Side-chain substitutions in a minibinder against a Vibrio C1q domain-containing protein

The starting design is a helical minibinder of 63 residues, modelled with its second and third helices and the loop between them resting against a C1q domain-containing protein from Vibrio. The target sequence may be just one domain of that protein.

Target: MLTSFQSFAAPGWSGKSKISSIYALNETQALVKLASFRNPHNCEVNSSGDIILNPLTNKTWFTILLSAHMAGKEVDIWVNASCDKTHWVGPTFATIGHVRIF

Starting design: MFKKREEFISEVAKELKKIKNPEIRRRALTALSTILENLGDDADEELYELIIETVRKYVKESN

In silico complex, binder last:
Amino acid sequence: MLTSFQSFAAPGWSGKSKISSIYALNETQALVKLASFRNPHNCEVNSSGDIILNPLTNKTWFTILLSAHMAGKEVDIWVNASCDKTHWVGPTFATIGHVRIF
Amino acid sequence: MFKKREEFISEVAKELKKIKNPEIRRRALTALSTILENLGDDADEELYELIIETVRKYVKESN
């Protein structure tokens, strides 16, 4: 009987939540911390963030997230089937795929 | 760079103070303070410009 390996990373929504912080590490790495993150793949996230994106290659998503953060609006973030790390912070963060603002 | 970082932080604060509604202004200042406190030493001018352009648009839309 083949046992499912359901714990490996698959894409999914983070869950509707306000942003608690944005951490702009460098021009290619920013971290978003959500007040509540479902964490569909159990990436090893920490207090610095939940989700990682490249703000300059994904300017539209970054500006939407920044604007939502300033407005105190909820977002829901589609995360890809992967976890990624920064140069400077140890655990892995969920990689961004899509953004919705409420 | 250290001087560019201080100039950037000052410019963001100046823009946010233009928001007329005090509750909106306070919320935006709080939100931006978390990003400004968490600017990496390797952040550079293109990212600063993206942030300040976004702030300016938000200020205009809030008034």
């Amino acid at each position: 009987m083949l046992t499912s390996f359901q714990s490996f990373a698959a894409p999914g929504w983070s869950g509707k939540s306000k942003i608690s912080s944005i951490y702009a590490l460098n021009e290619t790495q920013a971290l978003v911390k959500l007040a509540s993150f479902r964490n569909p793949h159990n990436c090893e996230v920490n207090s610095s963030g939940d989700i990682i994106l490249n703000p300059l290659t994904n300017k539209t998503w970054f500006t939407i997230l920044l604007s939502a953060h300033m407005a105190g609006k909820e977002v829901d973030i589609w995360v890809n089937a992967s976890c990624d790390k920064t140069h400077w912070v140890g655990p892995t963060f969920a990689t961004i795929g899509h953004v919705r603002i409420f | 760079m250290f001087k560019k970082r201080e100039e950037f932080i000052s410019e963001v604060a100046k823009e946010l103070k233009k928001i007329k509604n005090p509750e909106i202004r306070r919320r935006a200042l709080t939100a931006l303070s978390t990003i400004l406190e968490n600017l990496g030493d390797d952040a550079d001018e293109e990212l600063y410009e993206l942030i300040i352009e976004t702030v300016r648009k938000y200020v205009k839309e809030s008034n």

The binder's third helix follows a target helix running from Lys59 to Ala71. Along it, binder Leu50, Ile51, Thr54 and Tyr58 meet a largely nonpolar surface made of target Phe62, Thr63, Leu66, Met70 and Ala71, while binder Glu46 forms a salt bridge with target Lys59. The binder's second helix covers the Met70 end of that surface with Arg27, Ala31 and Leu32, then reaches a neighbouring target strand, where binder Thr34, Ile35 and Asn38 meet Ser21, Ile22 and Tyr23. At the other end of the site, binder Asp44 and Leu47 lie by target Glu27 and Pro55, respectively.

All structures and outcomes here come from computational prediction and scoring, and none has been confirmed by experiment. Each variant carries one substitution in the binder and is compared with the template, meaning the best design up to that point.

1. Leu47 to Arg, in the third helix, is far inferior by the score. The leucine rests against target Pro55, and with arginine in its place the binder has no reliable position on the target. Target Glu27 is nearby and might seem a natural partner for a positive charge, but the likelier reading is that a long, charged side chain is a poor replacement for a nonpolar contact with the proline ring.

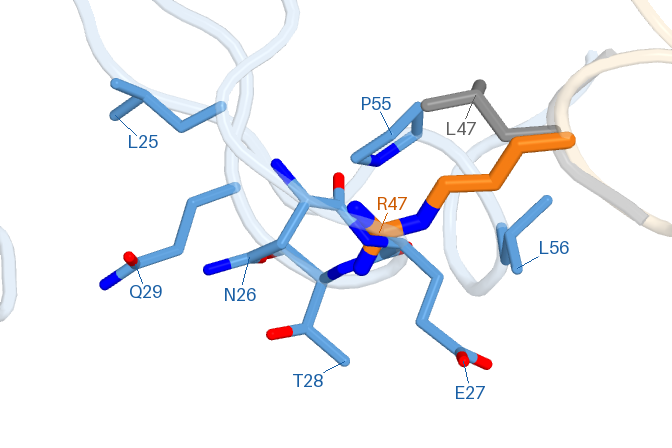
Leu47 to Arg, laid onto the template's pose near target Glu27, Pro55 and Leu56, with the old side chain in gray, the new one in orange and target residues in blue. These views use one predicted model apiece and draw its polar contacts as dashes; the discussion ignores those that don't recur across predictions.

2. Leu39 to Tyr is predicted to diminish binding sharply. This leucine, in the loop between the two contacting helices, only grazes target Ala24, yet the tyrosine variant yields no dependable model of the complex. So light a contact does not explain the loss. The larger ring may lack room, or it may disturb the loop.

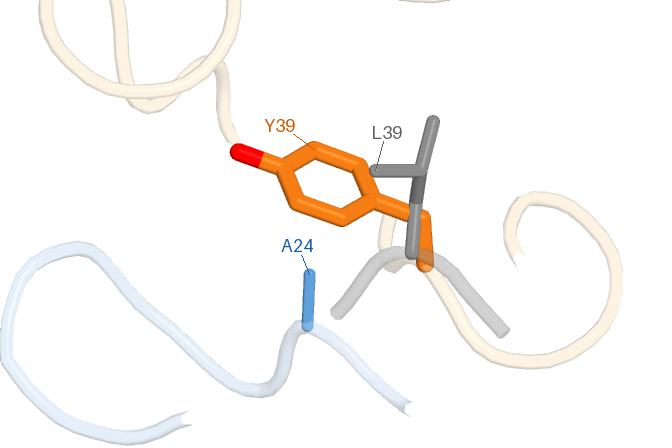
Leu39 to Tyr, superimposed on the template's pose beside target Ala24.

3. With Arg27 to Lys, in the second helix, the modelled interaction gets much weaker. The arginine lies against target Met70 and Ala71, at the end of the target helix, and the lysine variant cannot be placed with confidence. Both residues are positive, so charge alone is evidently not enough. Arginine's reach and its broad, flat guanidinium group may be what suits this surface.

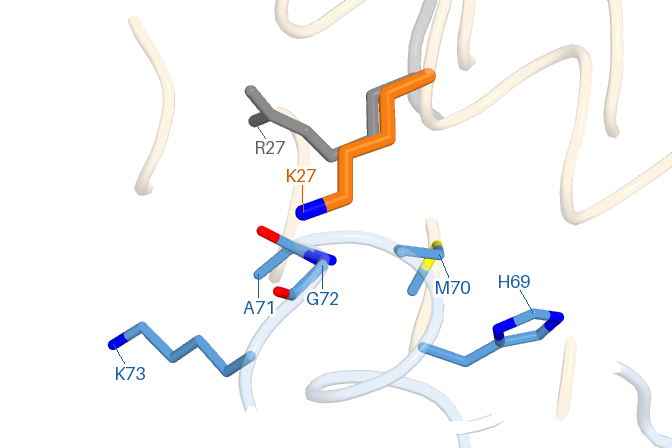
Arg27 to Lys, laid onto the template's pose near target Met70, Ala71 and Gly72.

4. Leu50 to Gln is far inferior by the score. The leucine sits in the third helix among target Lys59, Phe62 and Thr63, and the prediction does not settle on a binding mode without it. Glutamine is of comparable size but ends in a polar amide, which probably cannot recover the cost of shedding water beside the phenylalanine ring.

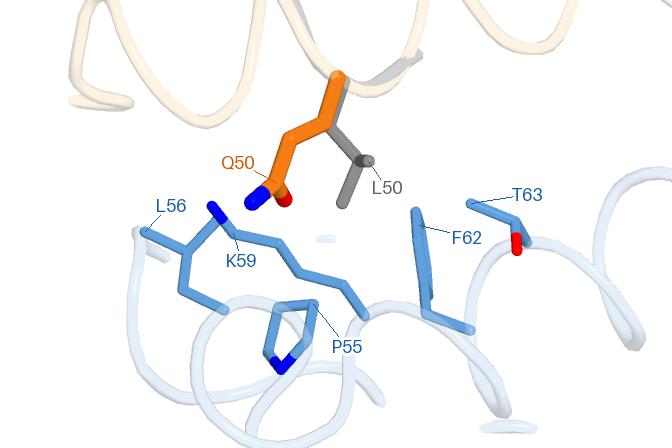
Leu50 to Gln, overlaid on the template's pose among target Lys59, Phe62 and Thr63.

5. Tyr58 to Phe is predicted to boost binding greatly. The tyrosine lies against target Met70 and Ala71 and hydrogen-bonds to the Met70 backbone. Phenylalanine keeps the ring contacts and gives up that bond. Elsewhere, binder Arg27 now reaches target Gly72, binder Ile35 meets target Leu66 and binder Leu39 closes on target Ala24, while the backbone hydrogen bond from binder Ala31 to target His69 disappears. Removing the hydroxyl may let the binder seat itself more comfortably, and it suggests that a modelled hydrogen bond need not be a net gain. This variant becomes the template.

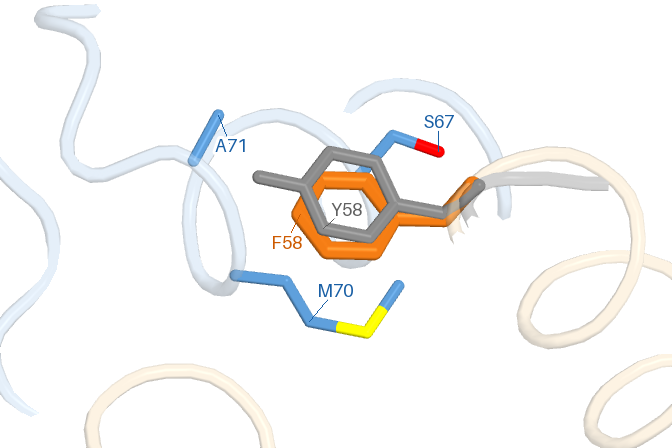
Tyr58 to Phe beside target Ser67, Met70 and Ala71.

6. Leu50 to Arg makes the modelled interaction much weaker. The leucine's contacts with target Lys59, Phe62 and Thr63 give way to a complex with no trustworthy geometry. Repulsion from Lys59 could contribute, but neutral glutamine also fared very badly here, so the shared cause is more probably the loss of a hydrophobic side chain.

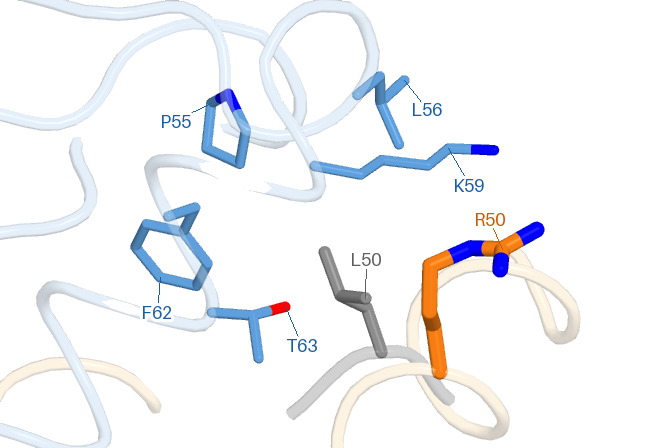
Leu50 to Arg with target Lys59, Phe62 and Thr63.

7. Ile35 to Phe, in the second helix, is superior by the score. Isoleucine touches target Ile22 and Leu66. Phenylalanine keeps Ile22, leaves Leu66 and extends to target Tyr23, Ala24 and Phe62, and its backbone forms a hydrogen bond with the backbone of Ile22. Binder Ala31 loses contact with target Met70. The new side chain appears to fill the nonpolar space between the target's strand and helix more fully. The template now carries both Phe35 and Phe58.

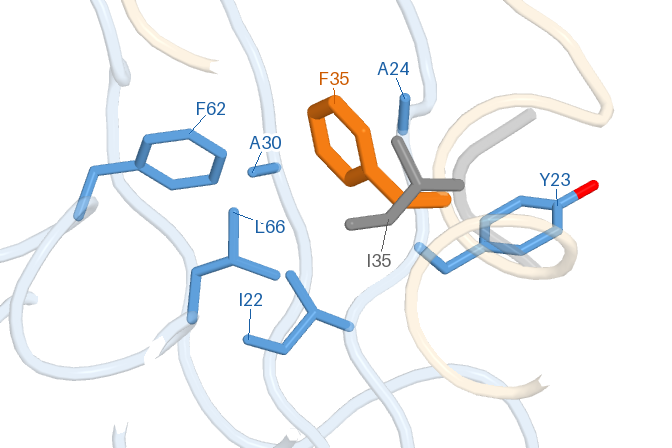
Ile35 to Phe among target Ile22, Tyr23, Ala24, Phe62 and Leu66.

8. Leu47 to Phe is predicted to diminish binding. In the current template the leucine touches target Glu27, Pro55 and Leu56, and the ring keeps these while adding target Ala24 and Phe62. Despite some other small gains, binder Phe35 loses its backbone hydrogen bond to target Ile22 and its contact with Tyr23, and binder Leu32 comes away from target Leu66. The extra bulk seems to win local contact at the expense of the second helix's fit, so Leu47 stays.

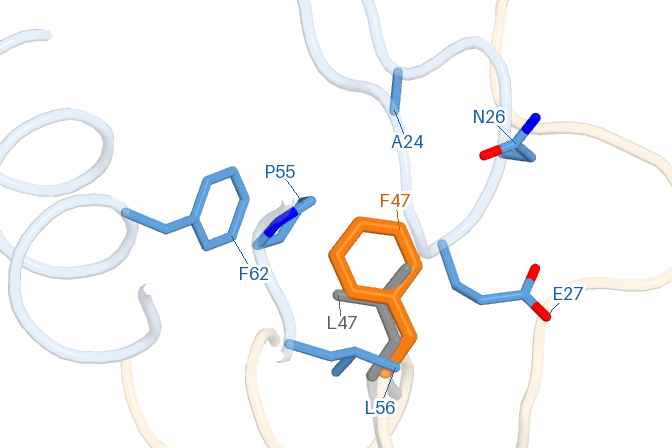
Leu47 to Phe with target Ala24, Glu27, Pro55, Leu56 and Phe62.

9. Thr34 to Gln leaves the score about level. The threonine now only brushes target Ser21, Ile22 and Tyr23. The longer glutamine lies against Ser21 and hydrogen-bonds to target His69 and the backbone of target Ser20, and binder Ala31 regains target Met70. Polar bonds at the rim of an interface often just replace bonds to water, which may be why these add nothing. The template keeps Thr34.

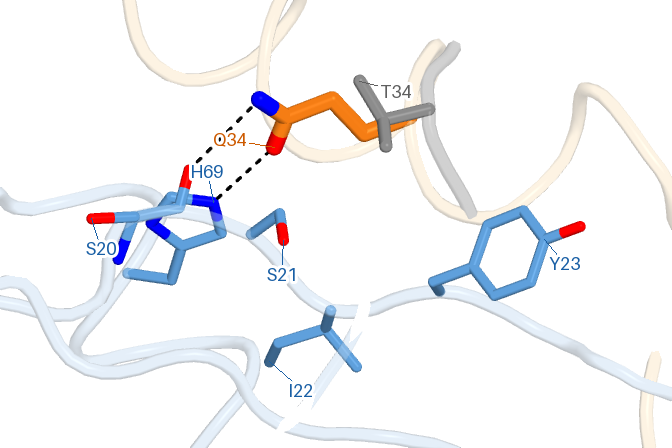
Thr34 to Gln near target Ser20, Ser21 and His69.

10. Leu29 to Lys has essentially no effect on predicted binding. Although the position is in the second helix, neither side chain makes a persistent contact with the target. A charge is presumably tolerated because it stays clear of the interface, and the substitution is not carried forward.

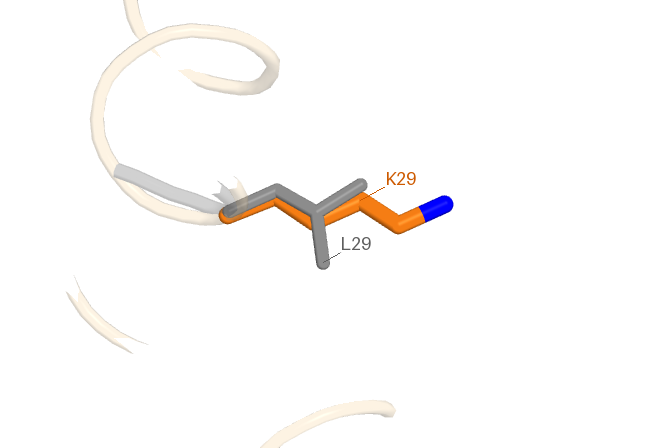
Leu29 to Lys, with no target residue close enough to be drawn.

11. With Leu32 to Met, the modelled interaction stays about as strong. Methionine covers target Leu66 and Met70, just as leucine does. Around it, binder Phe35 and Ile51 gain Leu66, and binder Gly40 forms a backbone hydrogen bond with target Ala24. In exchange, Phe35 loses its bond to target Ile22 and its contact with Tyr23, and binder Asp44 leaves target Leu56. These shifts appear to cancel, with either hydrophobic side chain serving the patch. Leu32 is retained.

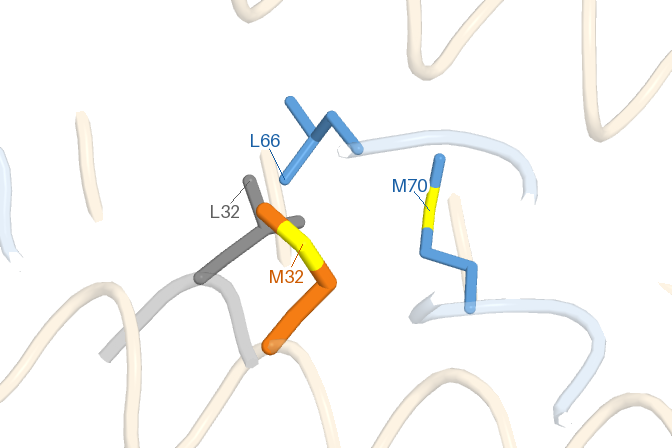
Leu32 to Met against target Leu66 and Met70.

12. Phe35 to Trp is far inferior by the score. Tryptophan still touches target Ile22 and Ala24 and has a hydrogen bond to the Ile22 backbone, but it loses target Tyr23 and Phe62 along with the backbone-to-backbone pairing. Binder Leu47 and Ile51 gain target Phe62 and Leu66, respectively, while binder Asp44 and Glu46 lose packing against target Leu56 and Lys59. The indole is probably too large for the space between strand and helix.

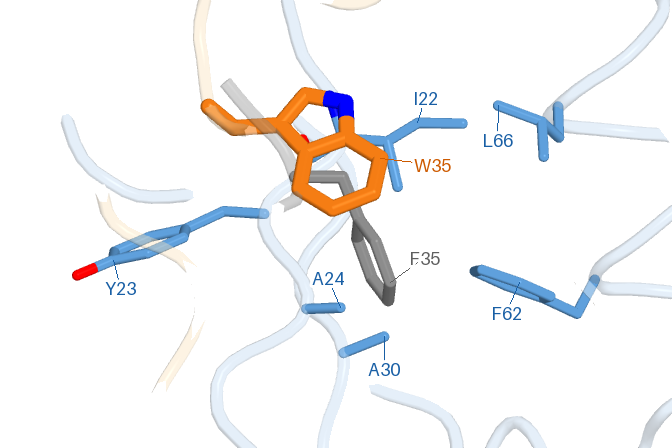
Phe35 to Trp among target Ile22, Tyr23, Ala24 and Phe62.

13. Glu37 to Gln is neutral by the score. Both side chains, late in the second helix, make only glancing contact with target Tyr23. The negative charge seems to matter little at this edge of the site, and the template is unchanged.

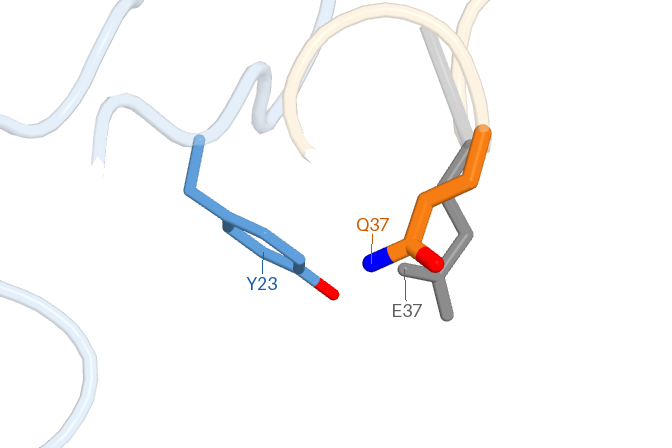
Glu37 to Gln beside target Tyr23.

14. Phe35 to Leu leaves predicted binding about the same. Leucine keeps target Ile22, Ala24 and Phe62, trades Tyr23 for Leu66, and makes backbone hydrogen bonds with both Ile22 and Ala24. An aromatic ring is therefore not required. Phenylalanine and leucine both reach target Phe62, whereas isoleucine and tryptophan do not, which suggests that a shape able to bridge strand and helix is what counts. Phe35 remains in the template.

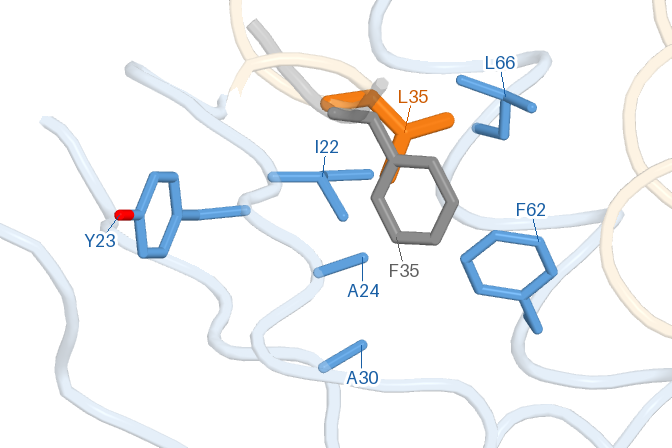
Phe35 to Leu with target Ile22, Ala24, Phe62 and Leu66.

15. Leu47 to Lys is predicted to diminish binding severely. The leucine's seat against target Glu27, Pro55 and Leu56 is replaced by no well-defined arrangement at all. As with arginine, the nearby glutamate does not rescue a positive charge. Taken with the milder loss for phenylalanine, this points to a position that needs a nonpolar side chain of moderate size.

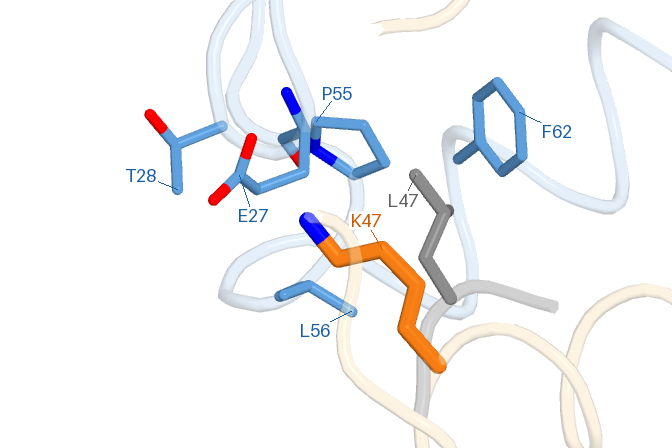
Leu47 to Lys, laid onto the template's pose near target Glu27, Pro55 and Leu56.

16. After Arg27 to Leu, the modelled interaction is much weaker. The arginine spans target Met70, Ala71 and Gly72, and the leucine variant has no credible docking position. Neither a hydrophobic replacement nor the earlier positive one stands in for it. That is consistent with a need for arginine's length and flat end group, although the contacts do not establish the reason.

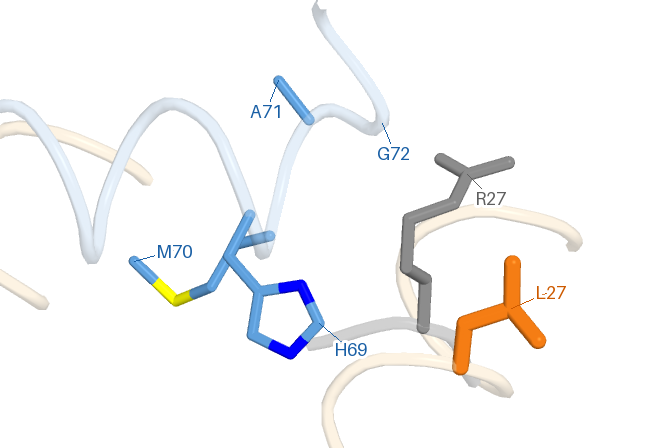
Arg27 to Leu, superimposed on the template's pose by target Met70, Ala71 and Gly72.

17. Glu37 to Asn makes no appreciable difference to the score. The shorter side chain gives up the faint contact with target Tyr23, and binder Ala31 picks up target Met70. As the glutamine variant also suggests, this position contributes little, and Glu37 is kept.

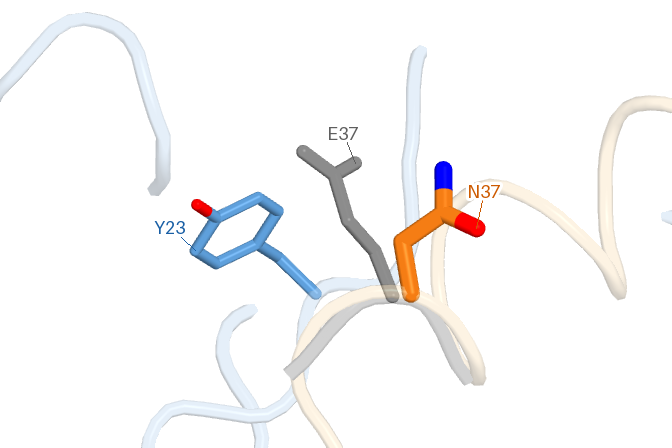
Glu37 to Asn near target Tyr23.

18. Phe58 to Tyr is inferior by the score. The ring stays against target Met70 and Ala71, the hydrogen bond to the Met70 backbone returns, and binder Ala31 also touches Met70. Binder Arg27, however, loses target Gly72, the contact it gained when the hydroxyl was removed. Phenylalanine is thus preferred with either isoleucine or phenylalanine at binder position 35, possibly because it lets Arg27 lie further over the end of the target helix.

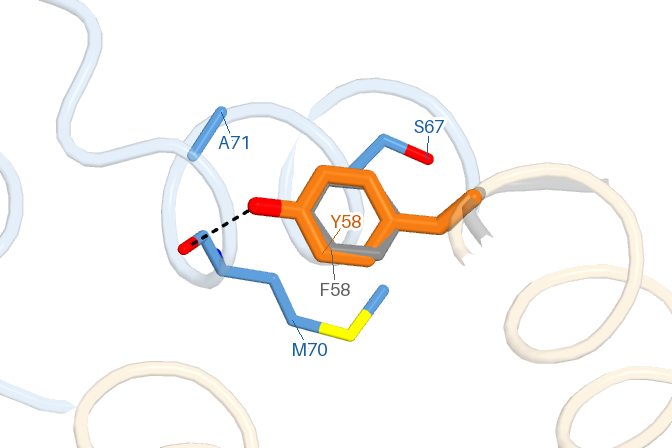
Phe58 to Tyr beside target Ser67, Met70 and Ala71.

The best design overall is the template from variant 7, which combines Tyr58 to Phe with Ile35 to Phe. It is far superior to the starting design by the score, and its interface is predicted with confidence.

Final design: MFKKREEFISEVAKELKKIKNPEIRRRALTALSTFLENLGDDADEELYELIIETVRKFVKESN

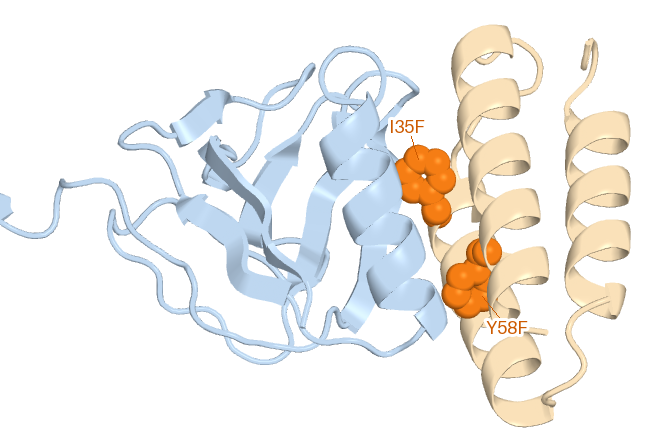
The whole final complex, with the target in pale blue, the binder in pale orange and the side chains that differ from the start, Phe35 and Phe58, as orange spheres.

For this target, the predictions favor a closely fitted hydrophobic face running from target Pro55 and Leu56, across Phe62 and Leu66, to Met70 and Ala71. On the binder, they favor leucine at 47 and 50, leucine or methionine at 32, and phenylalanine over tyrosine at 58. Binder position 35 does best with phenylalanine or leucine, bridging the target's Ile22 strand and Phe62, and position 27 with arginine over the end of the target helix. Binder Ile51, Thr54 and the Glu46 salt bridge to target Lys59 also belong to the modelled interface, but their importance is untested.

The predictions disfavor positive charge at binder position 47, polar or charged side chains at 50, and lysine or leucine at 27. They also argue against excess bulk, as with tryptophan at 35, tyrosine at 39 and phenylalanine at 47. Binder positions 29, 34 and 37 accept the polar substitutions tried without benefit. Throughout, well-sized nonpolar side chains do more for predicted binding than additional hydrogen bonds.